Editing a nanobody against a DUF4351 domain-containing protein

We began with a nanobody of 120 residues, modelled against a DUF4351 domain-containing protein from a Gemmatimonadota bacterium. The target sequence may cover only one domain of that protein.

Target sequence: MWERVSEIRDQVHRDGVRKGREQGLEQGRAQGRRAEGRALVGRLATRKFGAETAEQLSRVLEDIADPERLAEVADAIIDCDSDAELFARVEG

Starting nanobody: QVQLQESGGGLVQPGGSLRLSCTASESSFIILIWGWYRQISGKERELVARIFIRAGKLDYSDSVKGRFTITRDNTKNTVYLQMNSLKRGDTAVYYCNARVRVGSTYEDIWGQGTQVTVSS

Predicted structure:
């Protein structure tokens, strides 16, 4: 009886360590994807509309974590003819 | 619920000035874009001026650049449109508009409109 309890306890411990490591790696990957996405968007905005617009955009993007949303912003930078149109699309 | 209350419209001579005000009711929402549109009789409603709040960017239509100024007073939860050097072509109903975030959704809130008439 107690030998089975010991085996179950060891398995629960190993599973907890494995799940914790996997969660930490995924959180790190998600943070990296957000940072890369924001850096790409910032470079695109700077090249197309200049540094002032890129700074203004970075204020809007501070809380955007979703990579799909950041991709939509990059698409808008490519498609829009003016920075006012860009901000209307991103915030509108 | 969000409501916008406009004031300041009226009759003015060409070359004159008016200041429009738009006050938002207090609520648990965030205003993202705040500004003014107008509808000239027989035409579609058009942008006059707006503030992209988070970006800190002002956007004016070409027809009003240099004559109109949009400002915001956070302490009064009010946006203003200072209209200088008014022309007969500025005669229109002026509408306050706010694009707001309510939870996870976005809404456009419109005022009732205030008439501005430029005539001698």
């Amino acid at each position: 009886m107690w030998e089975r309890v010991s085996e179950i306890r060891d398995q629960v411990h190993r599973d907890g360590v494995r799940k914790g490591r996997e969660q930490g790696l995924e959180q790190g990957r998600a943070q990296g994807r957000r940072a890369e996405g924001r850096a790409l968007v910032g470079r695109l905005a700077t090249r197309k509309f200049g540094a002032e617009t890129a700074e203004q955009l970075s204020r809007v993007l501070e809380d955007i974590a979703d990579p799909e949303r950041l991709a939509e912003v990059a698409d808008a930078i490519i498609d829009c003819d003016s920075d006012a149109e860009l901000f209307a699309r991103v915030e509108g | 619920q969000v409501q916008l209350q406009e004031s300041g419209g009226g009759l003015v001579q060409p070359g004159g000035s008016l200041r429009l005000s738009c006050t938002a009711s207090e609520s648990s929402f965030i205003i993202l874009i705040w500004g003014w549109y107008r509808q000239i009789s027989g035409k579609e409603r058009e942008l006059v001026a707006r503030i992209f709040i988070r970006a800190g960017k002002l956007d004016y239509s070409d027809s009003v650049k240099g004559r109109f100024t949009i400002t915001r007073d956070n302490t009064k939860n009010t946006v203003y449109l200072q209209m200088n050097s008014l022309k007969r072509g500025d005669t229109a109903v002026y509408y306050c508009n706010a694009r707001v975030r309510v939870g996870s959704t976005y809404e456009d809130i419109w005022g009732q409109g205030t008439q501005v008439t430029v005539s001698s």

Every structure and every verdict on binding here came from computation, and none was checked by experiment. Residues are numbered sequentially along each chain, without an antibody numbering scheme.

The starting nanobody sat across two helical stretches toward the target's C-terminus, making most of its contacts through CDR2. In that loop, F52 lay against target F87 and A88, while R54 rested on target V60 and formed a salt bridge with target E91. Binder A55 touched the target's Q56 and F87 and hydrogen-bonded through its backbone to target R59. Binder K57 ran along the target's Q56, D83, A84 and F87, pairing its charge with D83, and binder D59 met target A84. From CDR1, I33 touched target E91, and from CDR3, R99 reached the target's last residue, G92.

Each variant carried one edit and was compared with the best design up to that point, which we will call the reference.

1. A55→S, in CDR2, was predicted to bind better and became the reference. Serine kept alanine's contacts with target Q56, F87 and R59, and added hydrogen bonds to target E91 from both its side chain and its backbone. A hydroxyl is a good partner for a carboxylate and takes little room, which probably explains the gain. The neighbours adjusted too. Binder F52 now touched target E91, and binder R54 gave up its salt bridge there while settling against target R59 and bonding to its backbone. Binder I33 lost contact with target E91, and binder K57 no longer packed against target D83.

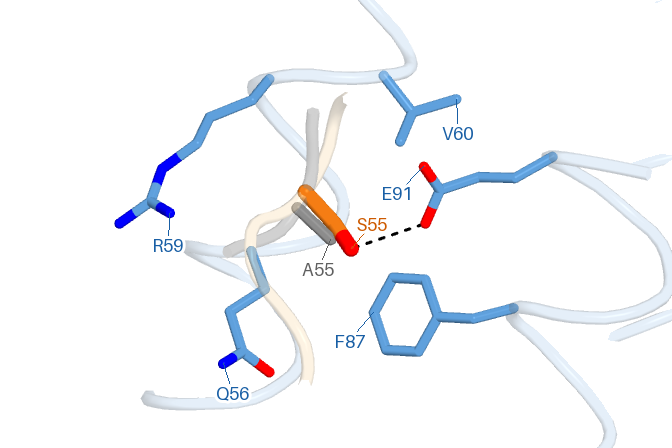
Binder edit A55→S beside target Q56, R59, V60, F87 and E91, with the old side chain in gray, the new one in orange and target residues in blue. These views use one predicted model apiece and draw its polar contacts as dashes; the text goes by what most predictions agree on, which may be fewer bonds.

2. R54→D, next door in CDR2, was predicted to bind far worse. In the reference, the arginine lay along target R59, V60 and D63 and formed salt bridges with target E62 and D63. It also hydrogen-bonded to the backbone of target R59 and, through its own backbone, to target E91. With aspartate, the nanobody had no reliable placement on the target. A short, negative side chain facing an acidic patch would be expected to lose the reach and turn attraction into repulsion.

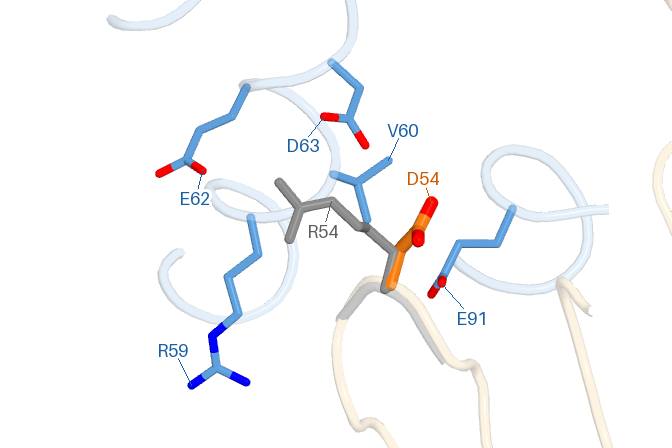
Binder edit R54→D, laid onto the reference pose, with target R59, V60, E62, D63 and E91.

3. With S55→F, predicted binding was far worse. Serine had fitted against target Q56 and F87 while bonding to target R59 and E91, whereas the phenylalanine variant gave no trustworthy complex. The ring probably demanded too much space, and it had no hydroxyl to offer the glutamate.

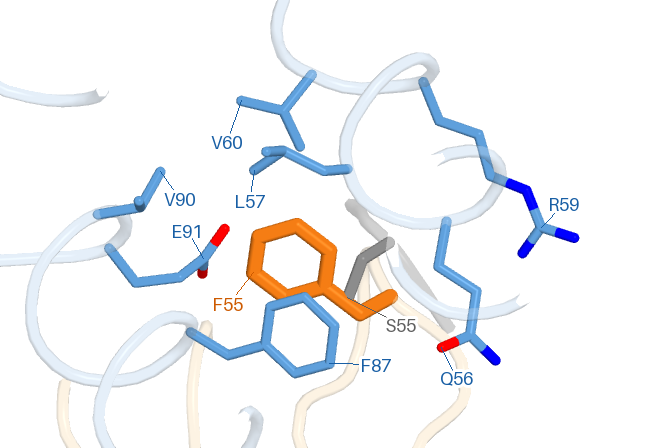
Binder edit S55→F with target Q56, L57, R59, V60, F87, V90 and E91.

4. F52→I, also in CDR2, was predicted to bind far worse. The phenylalanine had covered target F87, A88 and E91, and without it the binding position became uncertain. Isoleucine is hydrophobic too, but it is smaller and branches close to the backbone, so it probably could not replace a broad, flat ring against this helix.

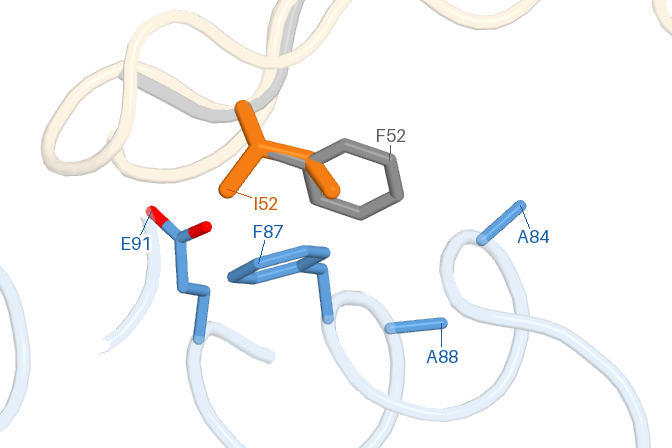
Binder edit F52→I, laid onto the reference pose, with target A84, F87, A88 and E91.

5. L32→Y, in CDR1, was predicted to bind worse. Leucine had only grazed target E91, and tyrosine made no lasting contact with the target. The larger side chain apparently found nothing useful at this edge of the site, although the loss of so faint a contact hardly accounts for the decline.

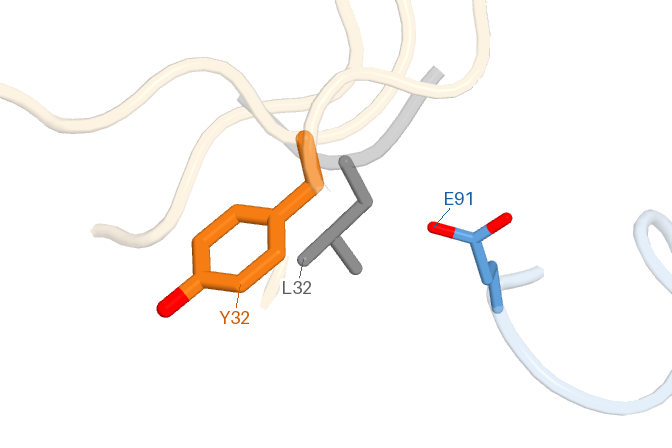
Binder edit L32→Y with target E91.

6. R99→A, in CDR3, came out far worse in predicted binding. Arginine had rested against target G92, and the alanine variant could not be placed with confidence. That was a large effect for a modest contact. The arginine may have helped shape CDR3, or supplied positive charge near the target's acidic end, but the contacts established neither role.

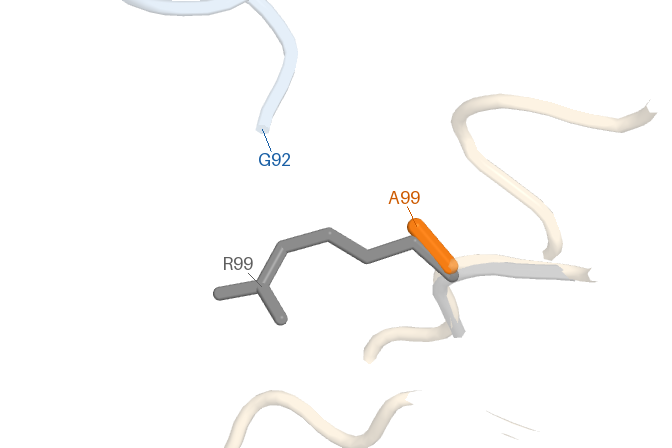
Binder edit R99→A, laid onto the reference pose, with target G92.

7. S55→T was predicted to bind far worse. Threonine retains a hydroxyl, yet no dependable pose emerged to preserve serine's bonds with target R59 and E91. Its extra methyl group may have crowded the space by target Q56 and F87, or turned the hydroxyl away from its partner. The right functional group was not enough.

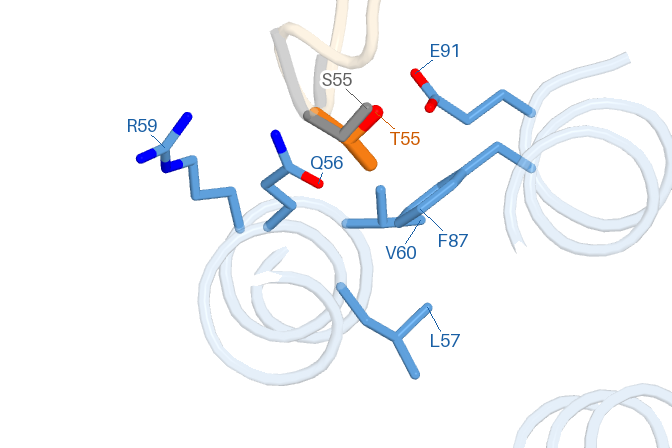
Binder edit S55→T, laid onto the reference pose, with target Q56, L57, R59, V60, F87 and E91.

8. S55→G also left the nanobody predicted to bind far worse, with no settled position on the target. Crowding could hardly be the cause here. Glycine removes the side chain that had touched target Q56 and F87 and bonded to target E91, and it probably loosened the loop as well. This position seemed to need some side chain, though only a small one.

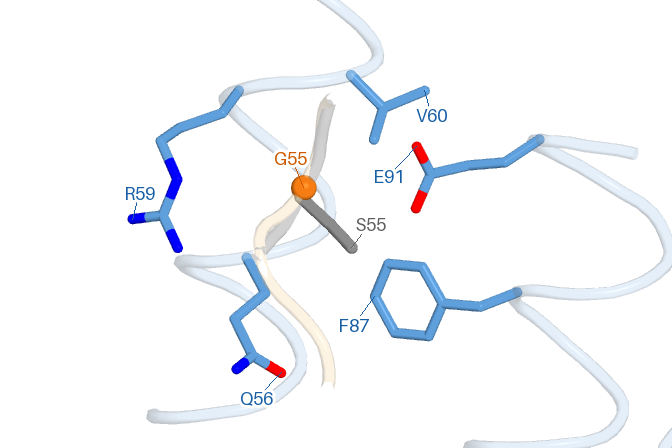
Binder edit S55→G with target Q56, R59, V60, F87 and E91.

9. L32→N was predicted to bind better, and it joined S55 in the reference. Where leucine had merely brushed target E91, asparagine formed a hydrogen bond to that residue's backbone. Backbone carbonyls at the end of a helix often lack partners, and a short amide can supply one. That bond plausibly explains why asparagine helped where the bulkier tyrosine had not.

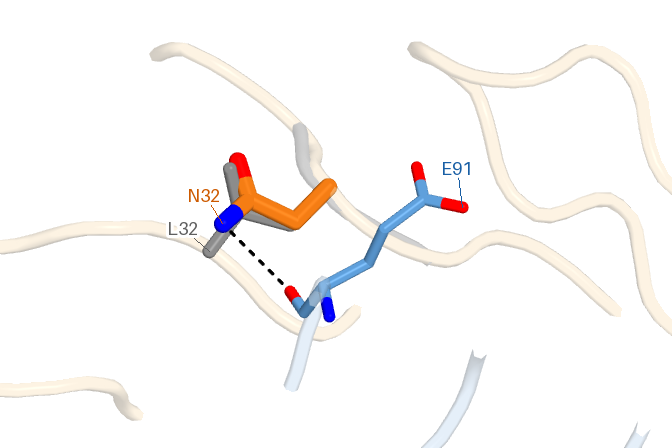
Binder edit L32→N with target E91.

10. For F52→L, predicted binding was far worse. The ring's contacts with target F87, A88 and E91 gave way to a complex too uncertain to interpret. Leucine branches farther from the backbone than isoleucine does, so the branch point alone was an unlikely explanation. Both results pointed to a need for phenylalanine's size or aromatic face.

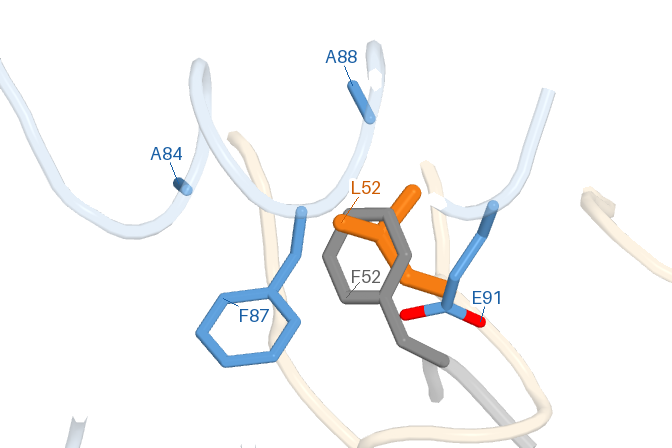
Binder edit F52→L with target A84, F87, A88 and E91.

11. S55→T, now in the reference carrying N32, was again predicted to bind far worse. Serine had still been nestled by target Q56 and F87 and bonded to target R59 and E91, and threonine again left the pose unresolved. The added hydrogen bond from CDR1 evidently did not compensate for a branched side chain here.

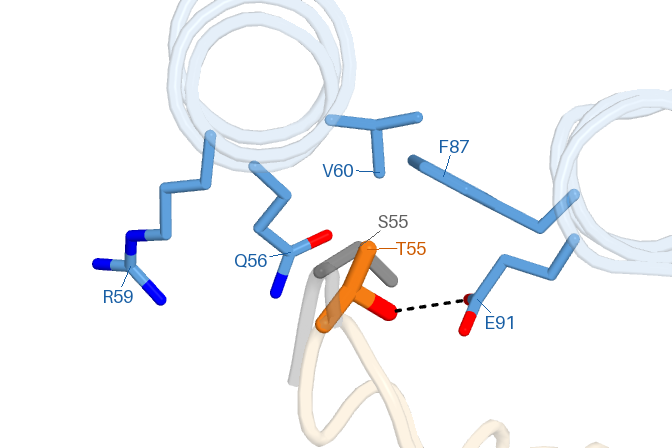
Binder edit S55→T with target Q56, R59, V60, F87 and E91.

12. Y106→E, in CDR3, was predicted to bind far worse. In the reference, this tyrosine lay against target G92, while the glutamate variant had no convincing fit. The edit removed a broad packing surface and introduced negative charge near target E91 and the end of the chain. Either change could have been responsible.

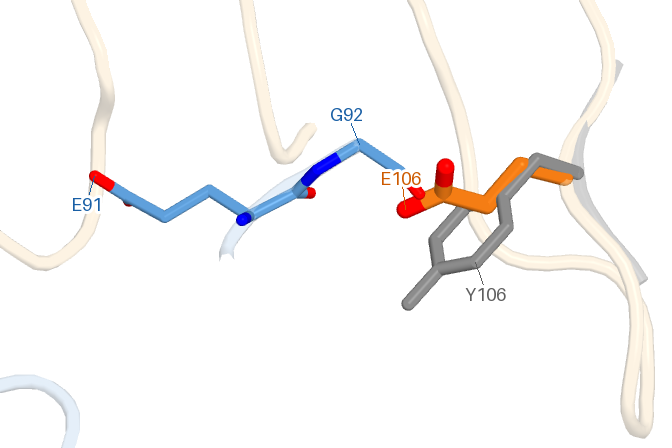
Binder edit Y106→E, laid onto the reference pose, with target E91 and G92.

13. S55→K gave far worse predicted binding. Serine's hydrogen bonds to target E91 might suggest room for a salt bridge, but the lysine variant found no reliable position. Its long side chain was probably a poor match for the space beside target Q56 and F87, whatever its charge could offer.

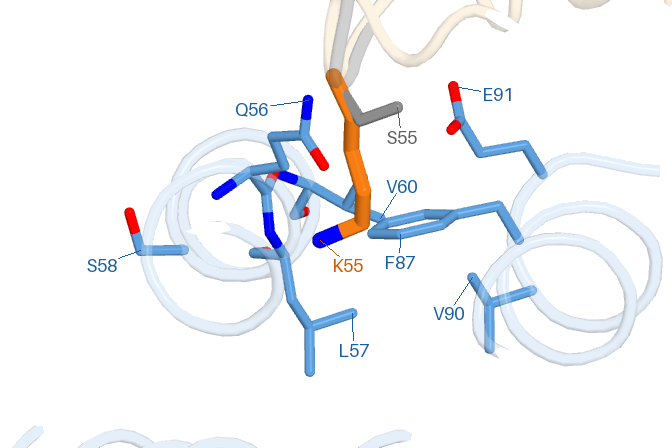
Binder edit S55→K, laid onto the reference pose, with target Q56, L57, S58, V60, F87, V90 and E91.

14. S55→N was likewise predicted to bind far worse. Asparagine can donate a hydrogen bond, as serine did to target E91, but this variant could not be placed securely either. Phenylalanine, threonine, lysine and asparagine differ widely in chemistry, and all are larger than serine. Limited space was the simplest explanation for their shared result.

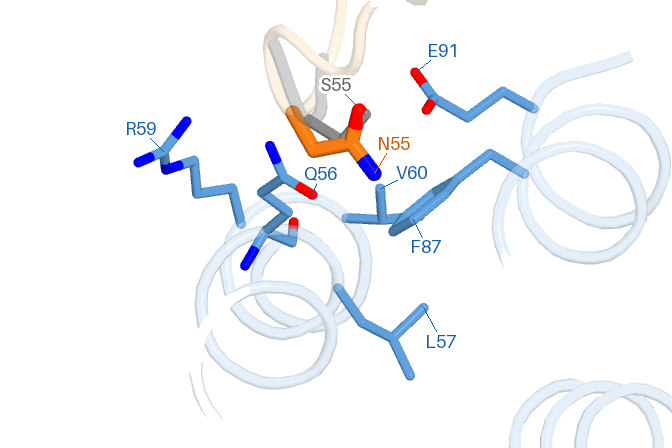
Binder edit S55→N, laid onto the reference pose, with target Q56, L57, R59, V60, F87 and E91.

15. K57→Y, in CDR2, was predicted to bind better and was carried forward with N32 and S55. Lysine had touched target Q56 and F87 and formed a salt bridge with target D83. Tyrosine gave up that charge pair, but spread across target Q56, D83, A84 and F87 and hydrogen-bonded to the backbone of A84. Meanwhile, binder D59 lost its close contact with target A84. A rigid ring with a polar tip probably suited this partly hydrophobic surface better than a flexible, charged chain did.

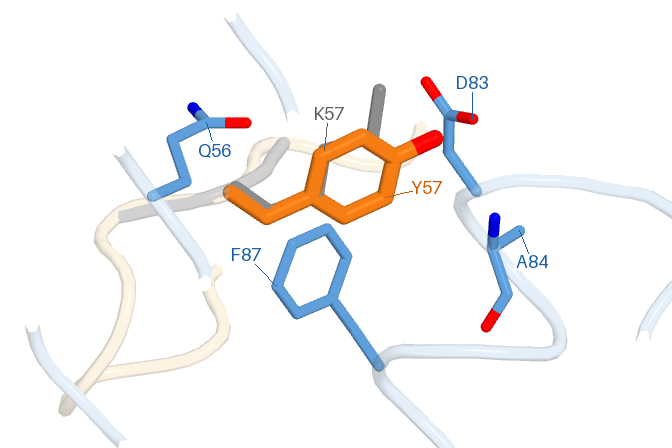
Binder edit K57→Y with target Q56, D83, A84 and F87.

16. T105→S, in CDR3, left predicted binding about the same, so the reference kept its threonine. Neither side chain stayed in contact with the target. Removing a methyl group away from the interface apparently mattered little.

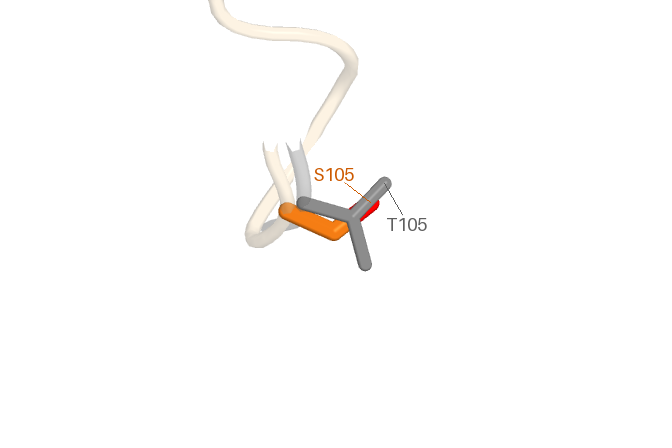
Binder edit T105→S, with no target residue close enough to be drawn.

17. R99→I was predicted to bind far worse. By this stage the arginine only skimmed target G92, and isoleucine had no persistent target contact. So small a change in contacts did not explain the drop. Taken with the alanine result, it suggested that arginine's length or charge mattered in a way that hydrophobic bulk could not replace.

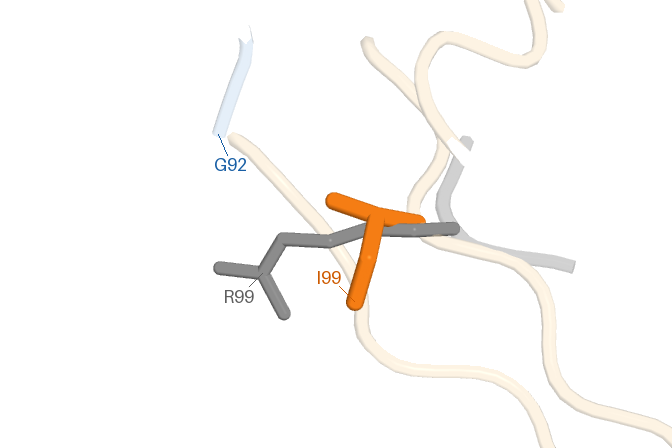
Binder edit R99→I with target G92.

18. With D59→L, in CDR2, the nanobody was predicted to bind worse. Aspartate had been in only light contact with target A84, and leucine packed against it more fully, so the contacts alone did not account for the result. A hydrophobic group may have been costly at this edge of the interface, or the aspartate may have supported the loop.

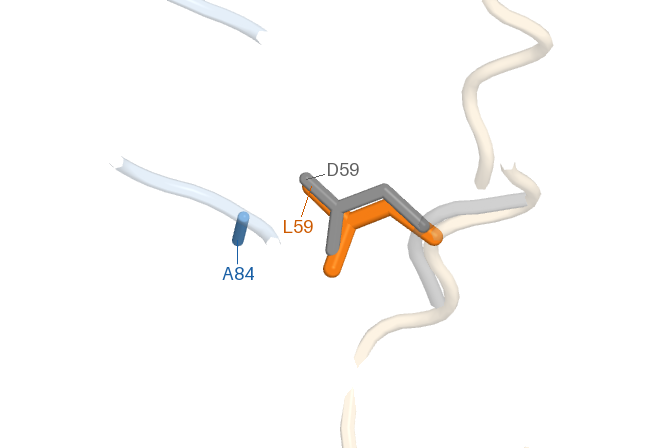
Binder edit D59→L with target A84.

19. S55→G, this time with both N32 and Y57 present, was predicted to bind worse. The complex held together, and glycine kept the backbone hydrogen bonds to target R59 and E91. It lost serine's side-chain bond to E91 and the packing against target Q56 and F87, while binder Y57 lost its bond to the target A84 backbone. The penalty was milder than before, perhaps because N32 and Y57 steadied the interface, though their shares could not be separated. Serine's side chain still appeared to contribute beyond what the backbone supplied.

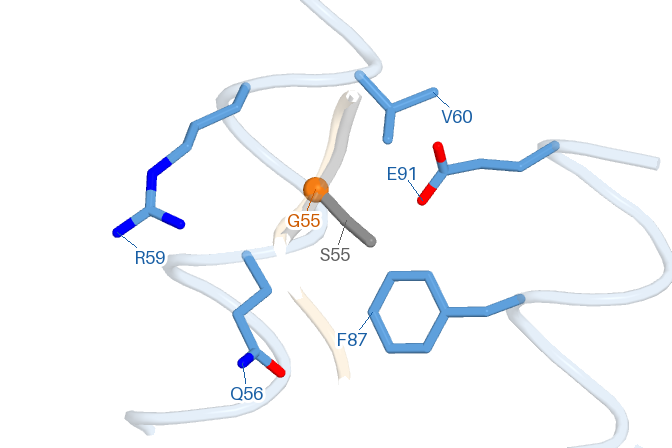
Binder edit S55→G with target Q56, R59, V60, F87 and E91.

The best design overall was the reference from variant 15, carrying L32→N/A55→S/K57→Y. It was predicted to bind far better than the starting nanobody, although confidence in its modelled interface was only moderate.

Final nanobody: QVQLQESGGGLVQPGGSLRLSCTASESSFIINIWGWYRQISGKERELVARIFIRSGYLDYSDSVKGRFTITRDNTKNTVYLQMNSLKRGDTAVYYCNARVRVGSTYEDIWGQGTQVTVSS

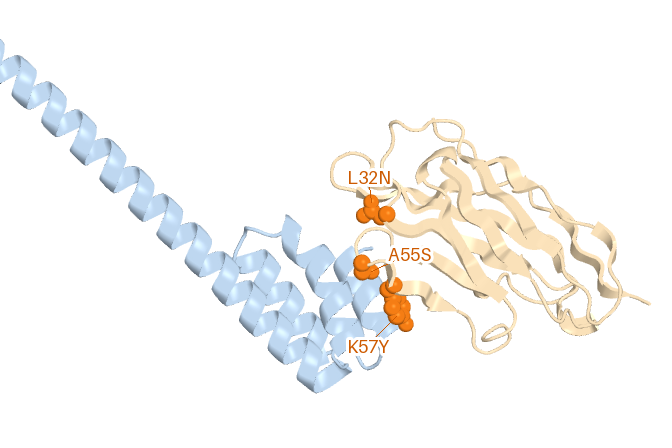
The whole final complex, with the target in pale blue, the binder in pale orange and the side chains that differ from the start as orange spheres.

So what did this target want from a binder? The predictions favored an interface carried by CDR2, with aromatic side chains on the helix bearing target F87. That meant phenylalanine at binder position 52, against target F87, A88 and E91, and tyrosine at 57, covering target Q56, D83, A84 and F87 and bonding to the A84 backbone. Between them, position 54 was best served by a long, positive arginine reaching over target V60 to D63. Position 55 called for serine, small enough to fit and able to bond to target E91.

Around the target's C-terminus, the predictions favored asparagine at binder position 32 for the backbone of target E91, and tyrosine at 106 against target G92. They also favored keeping the binder's R99 and D59, despite their faint contacts. They argued against aliphatic replacements at binder positions 52, 59 and 99, acidic side chains at 54 and 106, tyrosine at 32, and either glycine or anything larger than serine at 55.